Biochemist: The target is the archaeal small ribosomal subunit protein eS17: MGTVRERAIKRVAYKLVKQYPDLWTEDFEHNKMILSQIAEIKSKVYRNRIAGYITRLKVRERQGTLV

The starting nanobody is: QVQLVESGGGLVQAGDSLRLSCAASGRTSGILNLGWFRQALGKEREFVAVIDLVKRSTYYTDSVKGRFTISRDNAKNTVYLQMNSLKPEDTAVYYCARSLKLIKSLDGLDSNMDYWGQGTQVTVSS

Co-folded model of the target and the binder:
């Protein structure tokens, strides 16, 4: 069970992956750079957590395909 | 990683239409822009139409605005160039391309492309 802020981070990450299906990779630094280009998130900590979750989603996507 | 194959080129009359297709296979993630370029005999390669996937914007070179339309079919991983009201000056080899880099300027855009197709000839007779 995540906190309210943690659930919000996951929700934003899912939305961005659906909204921009071509842009994301399994590379955190790439995803962080892309996120800064498409979203105005003033907190660097919050932005980095969203980018981290997007990265995790892309890794899980590959692993699910292999299963 | 990415293989791009153009099709739909040929010989047509001025005023005719053609639709070019660019089928892609392989990597489908981390693509930041894609589009069409052309090179006429004796000239430098120029951009024709580009989709910036980050900004969700589309750019055309001035000489084709209102006549050419770039589009995508995401389900088929295919990019199209609809070319209407063709002119002899549209004669060129047309290339599709994709990039893993942000668009910073439309000048020299071809130098930022990471993957290129082999090209398809379009010839427009008067």
């Amino acid at each position: 069970m995540g906190t309210v802020r943690e659930r919000a981070i996951k929700r934003v990450a899912y939305k961005l992956v659906k909204q921009y299906p071509d842009l994301w990779t399994e590379d955190f630094e790439h995803n962080k750079m892309i996120l800064s280009q498409i979203a105005e998130i003033k907190s660097k900590v919050y932005r980095n957590r969203i980018a981290g979750y997007i990265t995790r989603l892309k890794v899980r996507e590959r692993q699910g395909t292999l299963v | 990683q990415v293989q791009l194959v153009e099709s739909g080129g040929g010989l047509v009359q001025a005023g005719d239409s053609l639709r070019l297709s660019c089928a892609a296979s392989g990597r489908t993630s981390g693509i930041l822009n894609l589009g069409w370029f052309r090179q006429a005999l004796g000239k430098e390669r120029e951009f024709v139409a580009v989709i910036d996937l980050v900004k969700r914007s589309t750019y055309y070179t001035d000489s084709v605005k209102g006549r050419f339309t770039i589009s995508r079919d995401n389900a088929k991983n295919t990019v199209y160039l609809q070319m209407n009201s063709l002119k002899p000056e549209d004669t060129a080899v047309y290339y599709c391309a994709r990039s893993l880099k942000l668009i910073k300027s439309l000048d020299g855009l071809d130098s930022n492309m990471d993957y290129w197709g082999q090209g398809t000839q379009v010839t427009v007779s008067s």

Structural biologist: All the structures and outcomes here are computed predictions about the interface, not measurements.

Biochemist: What does Asn33→Thr + Leu100→Arg do to the nanobody?

Structural biologist: Neither Asn33 in CDR1 nor Leu100 in CDR3 touches the target consistently. The pair underperforms the starting design in silico. No reliable binding arrangement emerges, and the contacts don't explain why.

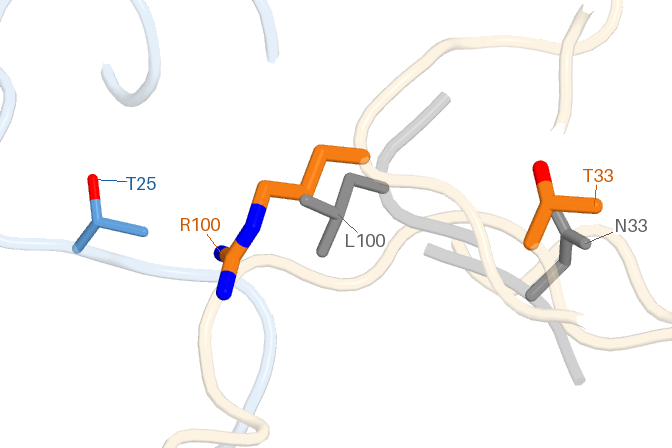
Asn33→Thr + Leu100→Arg near target Thr25, with old side chains gray, new ones orange and target residues blue. In every panel, a dashed line is a polar contact in that particular model; some don't hold up in repeat predictions, and the text doesn't count them.

Biochemist: And Gly30→Ala + Leu53→Phe?

Structural biologist: Gly30 in CDR1 forms a backbone-to-backbone hydrogen bond with target Asp22, which Leu53 in CDR2 rests against. This also underperforms, leaving the placement uncertain. Either larger side chain might crowd Asp22.

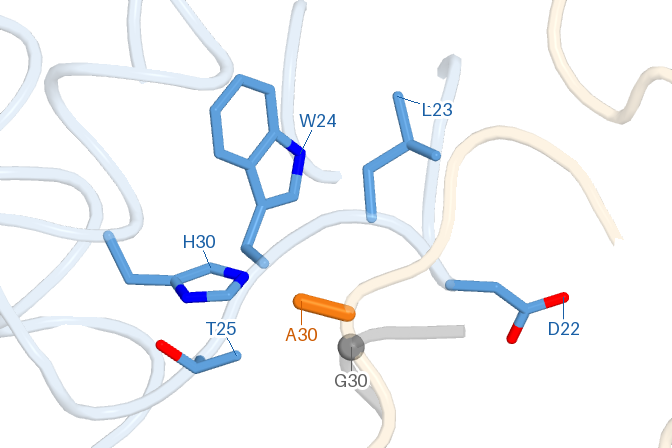
Gly30→Ala beside target Asp22, Trp24 and His30.

Biochemist: What about Arg27→Gln + Ile31→Tyr?

Structural biologist: Both lie in CDR1, where Arg27 grazes target Thr25 and Ile31 shares a backbone hydrogen bond with target Asp22. The variant far outperforms the start in silico and becomes the incumbent.

Gln27 still grazes Thr25, while Tyr31 loses the bond and only brushes target Asp22 and Leu23. Elsewhere, the binder's Gly30 gains a backbone hydrogen bond to target His30, Val54 meets target Ile38, and Leu100 replaces Leu102 against target Met33, though Arg56 leaves target Tyr20. The loops may settle better onto the nonpolar surface, but neither edit can be credited alone.

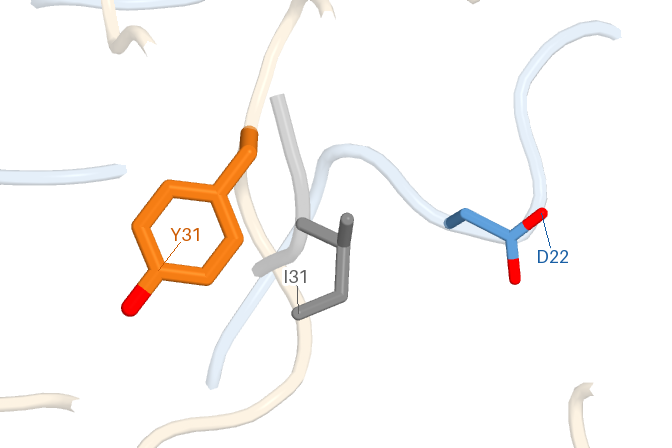
Ile31→Tyr beside target Asp22.

Biochemist: With both carried forward, how does Ser29→Thr + Gly30→Asp fare?

Structural biologist: Ser29 lightly touches target Asp22, Trp24 and Thr25, and Gly30 bonds to target Asp22 and His30. It underperforms badly, with no dependable pose. A carboxylate so near Asp22 could be repelled.

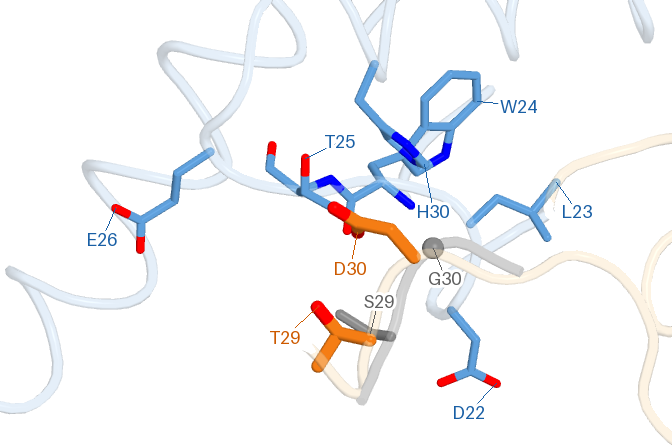
Ser29→Thr + Gly30→Asp overlaid on the incumbent's pose, near target Asp22, Glu26 and His30.

Biochemist: And Gln27→Tyr + Arg56→Ser?

Structural biologist: Gln27 skims target Thr25, while Arg56 in CDR2 lies against target Gln19 and hydrogen-bonds to its backbone. This round falls far below the incumbent. The complex is too uncertain to show whether the added ring or the lost arginine matters.

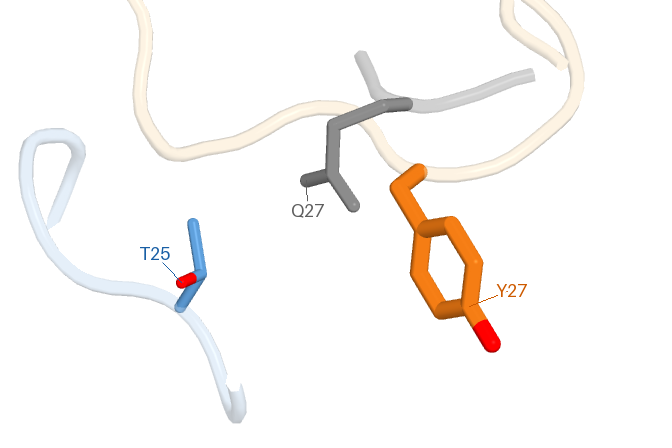
Gln27→Tyr beside target Thr25.

Biochemist: What happens with Tyr31→Trp + Leu32→Arg?

Structural biologist: Tyr31 brushes target Asp22 and Leu23, and Leu32 nestles against target Leu23 and Ile34. The design underperforms by a wide margin and finds no convincing placement. Putting a charge against those aliphatic side chains is plausibly costly.

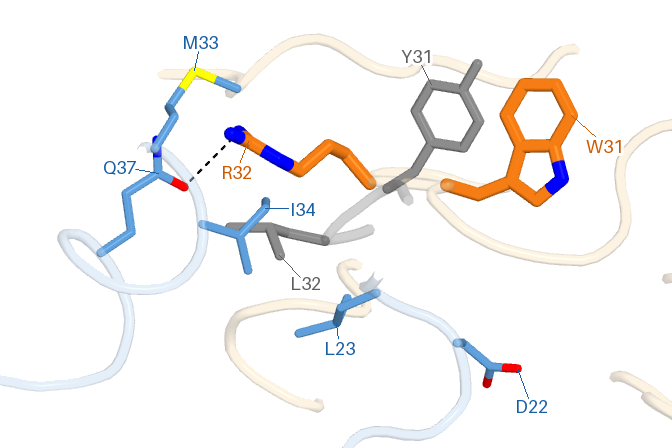
Tyr31→Trp + Leu32→Arg near target Asp22, Leu23 and Ile34.

Biochemist: How about Gln27→Tyr + Ser29→Tyr?

Structural biologist: Both original residues make only glancing contacts around target Thr25. The tyrosines heavily underperform in silico, with no trustworthy pose. Light contact may not mean there is room for aromatic rings.

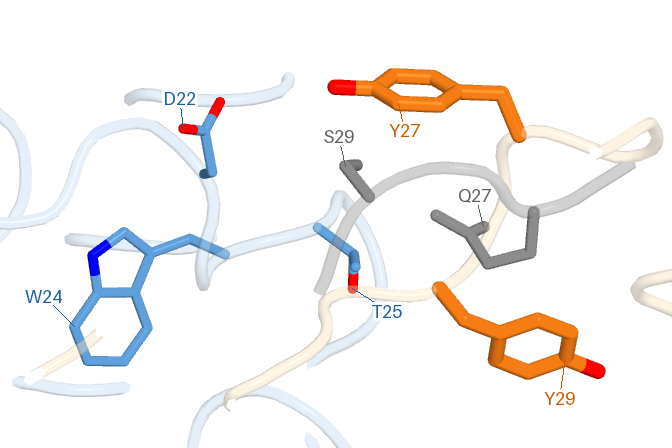
Gln27→Tyr + Ser29→Tyr overlaid on the incumbent's pose, near target Asp22, Trp24 and Thr25.

Biochemist: And Leu53→Ser + Leu100→Met?

Structural biologist: Leu53 grazes target Tyr20 and Leu23. Leu100 sits against target Met33, its backbone hydrogen-bonded to target Gln37. The incumbent far outperforms this variant.

Yet Met100 keeps both contacts and adds target His30, while Ser53 still brushes Leu23. The binder's Ser29 also gains a bond to the backbone of target Trp24, and Leu32 reaches target Gln37. These contacts don't explain the loss.

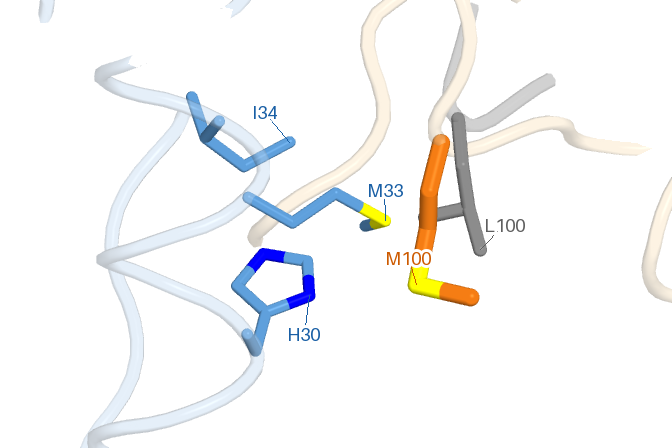
Leu100→Met beside target His30, Met33 and Ile34.

Biochemist: What does Ser29→Thr + Gly30→Ile give?

Structural biologist: Ser29 skims the target loop around Trp24, and Gly30 holds target Asp22 and His30 through its backbone. The result is a large drop and an unresolved pose. Adjacent beta-branched residues may resist the backbone shape those bonds need.

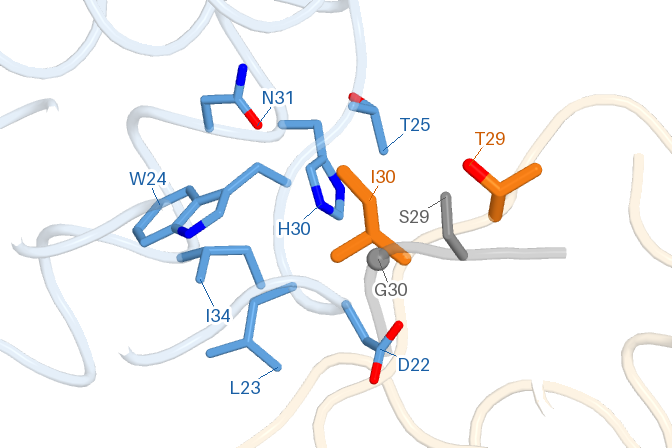
Ser29→Thr + Gly30→Ile overlaid on the incumbent's pose, near target Asp22, His30 and Ile34.

Biochemist: And Ser29→Thr + Tyr31→Leu?

Structural biologist: Both lightly touch the target loop containing Asp22. The pair greatly underperforms and cannot be placed reliably, even with Gly30 intact. Threonine recurs in three losing rounds, but always with a partner, so its role is unclear.

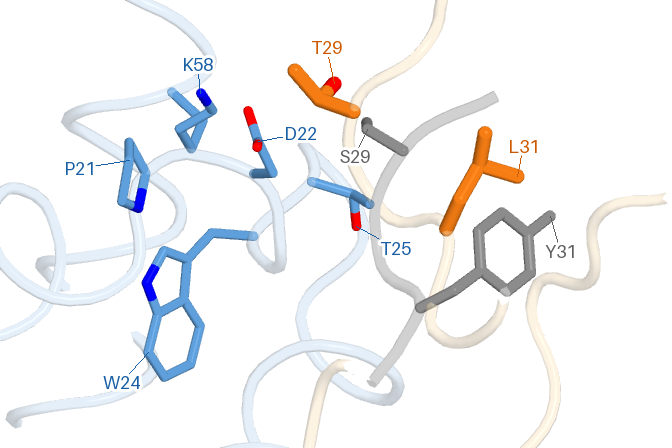
Ser29→Thr + Tyr31→Leu near target Asp22, Trp24 and Lys58.

Biochemist: What about Gln27→Arg + Gly30→Phe?

Structural biologist: Gln27 just reaches target Thr25, and Gly30 bonds to target Asp22 and His30. This underperforms severely, without a settled pose. Arginine merely restores the starting residue, so I suspect the phenyl ring crowds the target, though the reversion may contribute.

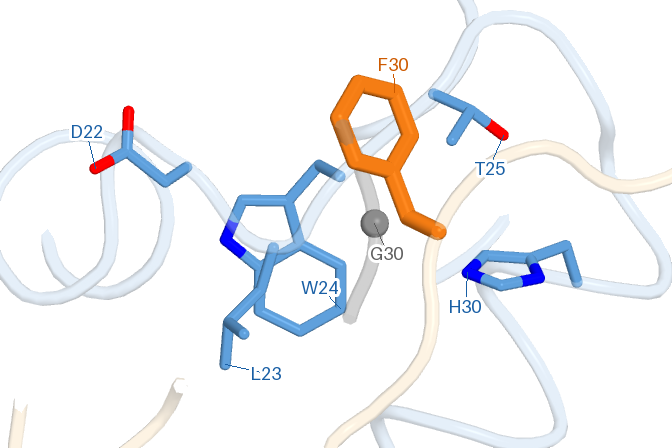
Gly30→Phe beside target Asp22, Trp24 and His30.

Biochemist: And Gly30→Ser + Leu102→Thr?

Structural biologist: Gly30 makes those same bonds, while Leu102 in CDR3 leans on target Gln37 and hydrogen-bonds to it through the backbone. The variant trails far behind, its position uncertain. Even serine may be too large at 30, or threonine may cover Gln37 poorly.

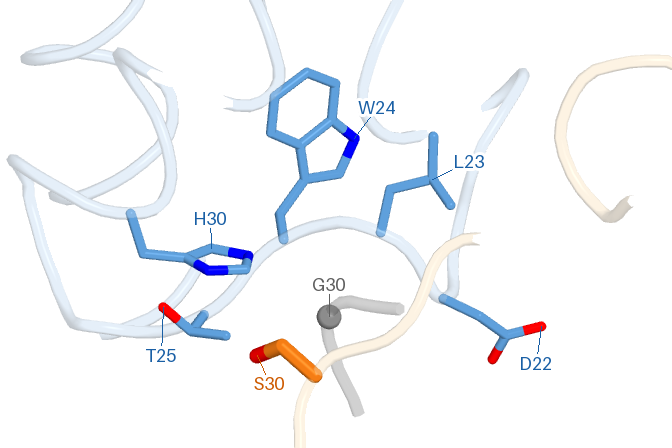
Gly30→Ser overlaid on the incumbent's pose, near target Asp22 and His30.

Biochemist: How does Val54→Leu + Leu102→Tyr do?

Structural biologist: Val54 in CDR2 contacts target Ile38, and Leu102 the neighboring Gln37. It underperforms sharply in silico and yields no credible complex. Larger side chains could push the binder off this helix.

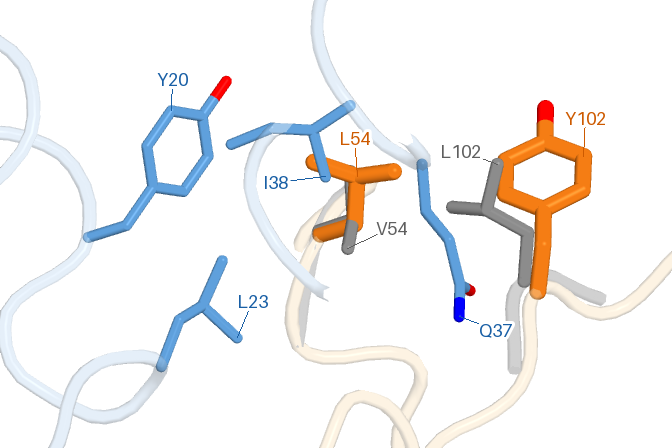
Val54→Leu + Leu102→Tyr near target Leu23, Gln37 and Ile38.

Biochemist: And Leu53→Pro + Leu102→Gly?

Structural biologist: Leu53 brushes target Tyr20 and Leu23, and Leu102 holds target Gln37. The incumbent outperforms it by far. No clear pose appears, perhaps because proline distorts CDR2 or glycine loosens CDR3.

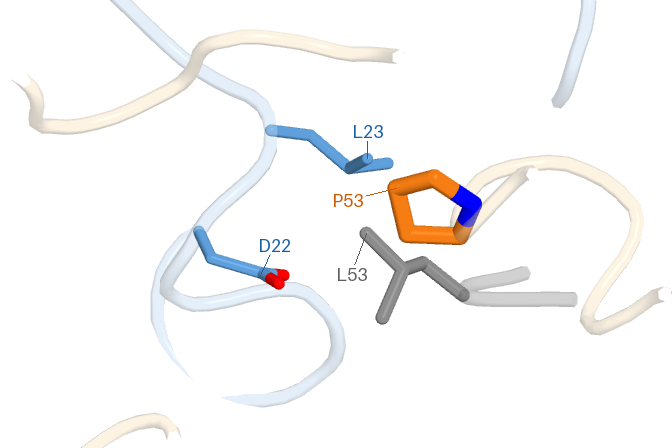
Leu53→Pro beside target Asp22 and Leu23.

Biochemist: What about Ser29→Glu + Arg56→Ser?

Structural biologist: Ser29 grazes target Asp22, Trp24 and Thr25, and Arg56 bonds to the backbone of target Gln19. This pair outperforms the incumbent in silico and takes its place.

Glu29 forms a salt bridge with target Lys58, although the like-charged target Glu61 is close. Ser56 has no lasting contact. The bridge probably outweighs those costs, though the edits aren't separated. Since Ser56 is tolerated here, Tyr27 looks the likelier problem in their earlier pairing.

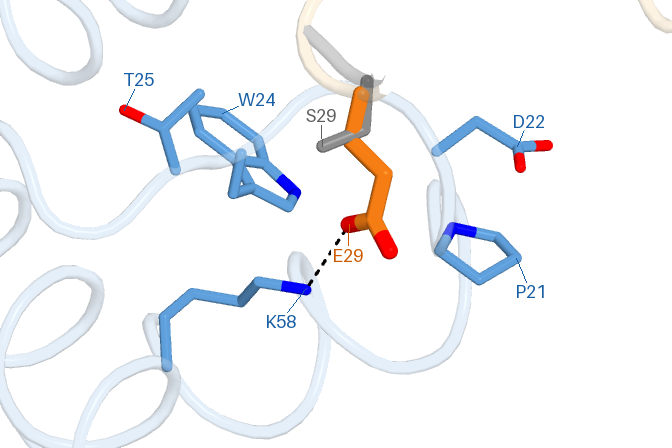
Ser29→Glu near target Asp22, Trp24 and Lys58.

Biochemist: From that design, what does Leu32→Trp + Leu100→Phe do?

Structural biologist: Leu32 rests on target Leu23 and Ile34, and Leu100 touches target Met33 and bonds to Gln37. The aromatic pair substantially underperforms, with no reliable arrangement. This nonpolar patch may fit leucines better than bulky, rigid rings.

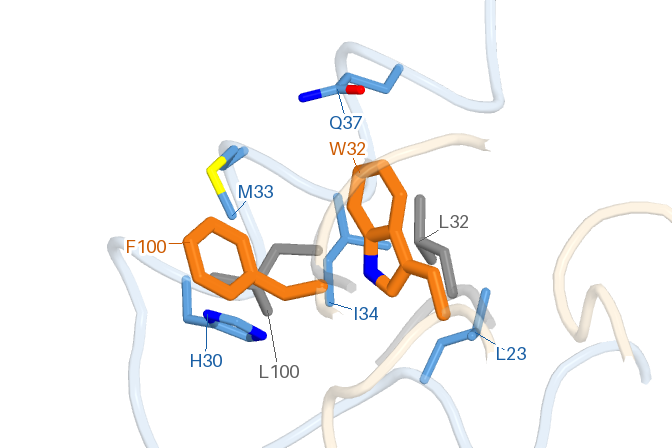
Leu32→Trp + Leu100→Phe near target Leu23, Met33 and Ile34.

Biochemist: And Glu29→Arg + Leu102→Ala?

Structural biologist: Glu29 pairs with target Lys58, and Leu102 lies against target Gln37. This underperforms the incumbent. Arg29 bridges to target Asp22 instead. Ala102 keeps the backbone bond to Gln37 but loses the packing, while the binder's Leu32 gains contact there. Either the changed salt bridge or the shorter side chain could account for the decline.

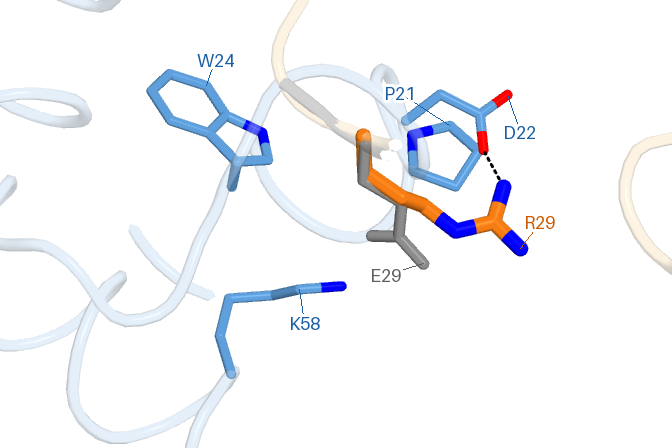
Glu29→Arg near target Asp22 and Lys58.

Biochemist: Which design is best overall?

Structural biologist: The one carrying Arg27→Gln + Ser29→Glu + Ile31→Tyr + Arg56→Ser, which far outperforms the start in silico and has a confidently predicted interface: QVQLVESGGGLVQAGDSLRLSCAASGQTEGYLNLGWFRQALGKEREFVAVIDLVKSSTYYTDSVKGRFTISRDNAKNTVYLQMNSLKPEDTAVYYCARSLKLIKSLDGLDSNMDYWGQGTQVTVSS

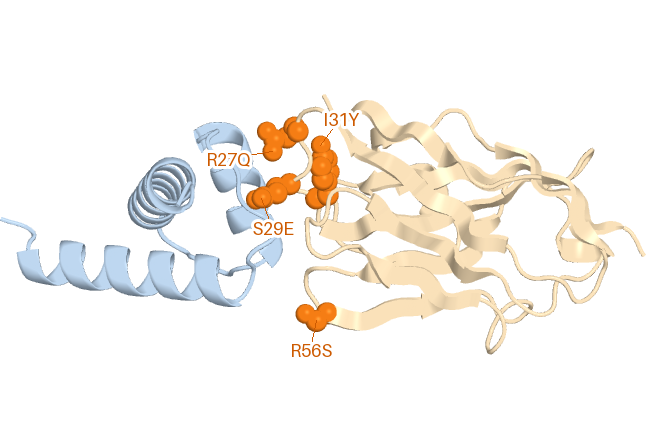
The final complex, with the target pale blue, the binder pale orange and side chains that differ from the start as orange spheres.

Biochemist: So what does this target want from a binder?

Structural biologist: The predictions favor glycine at binder position 30, its backbone bonded to target Asp22 and His30, and glutamate at 29, facing target Lys58. Gln27, resting on target Thr25, and Tyr31 are favored as a pair. Framework Arg72 and Lys76 supply positive charges to target Asp22, though no round tests them.

They also favor moderately sized aliphatic side chains: Leu32 on target Leu23 and Ile34, Val54 on target Ile38, Leu100 on target Met33 and Leu102 on target Gln37, with both CDR3 leucines bonding to Gln37 through their backbones.

They disfavor replacing Gly30, shrinking Leu102, changing Leu53, placing tyrosine at 27, and putting charges or aromatic rings in place of the interface leucines. Because every round pairs two edits, each of these single-position lessons remains an inference.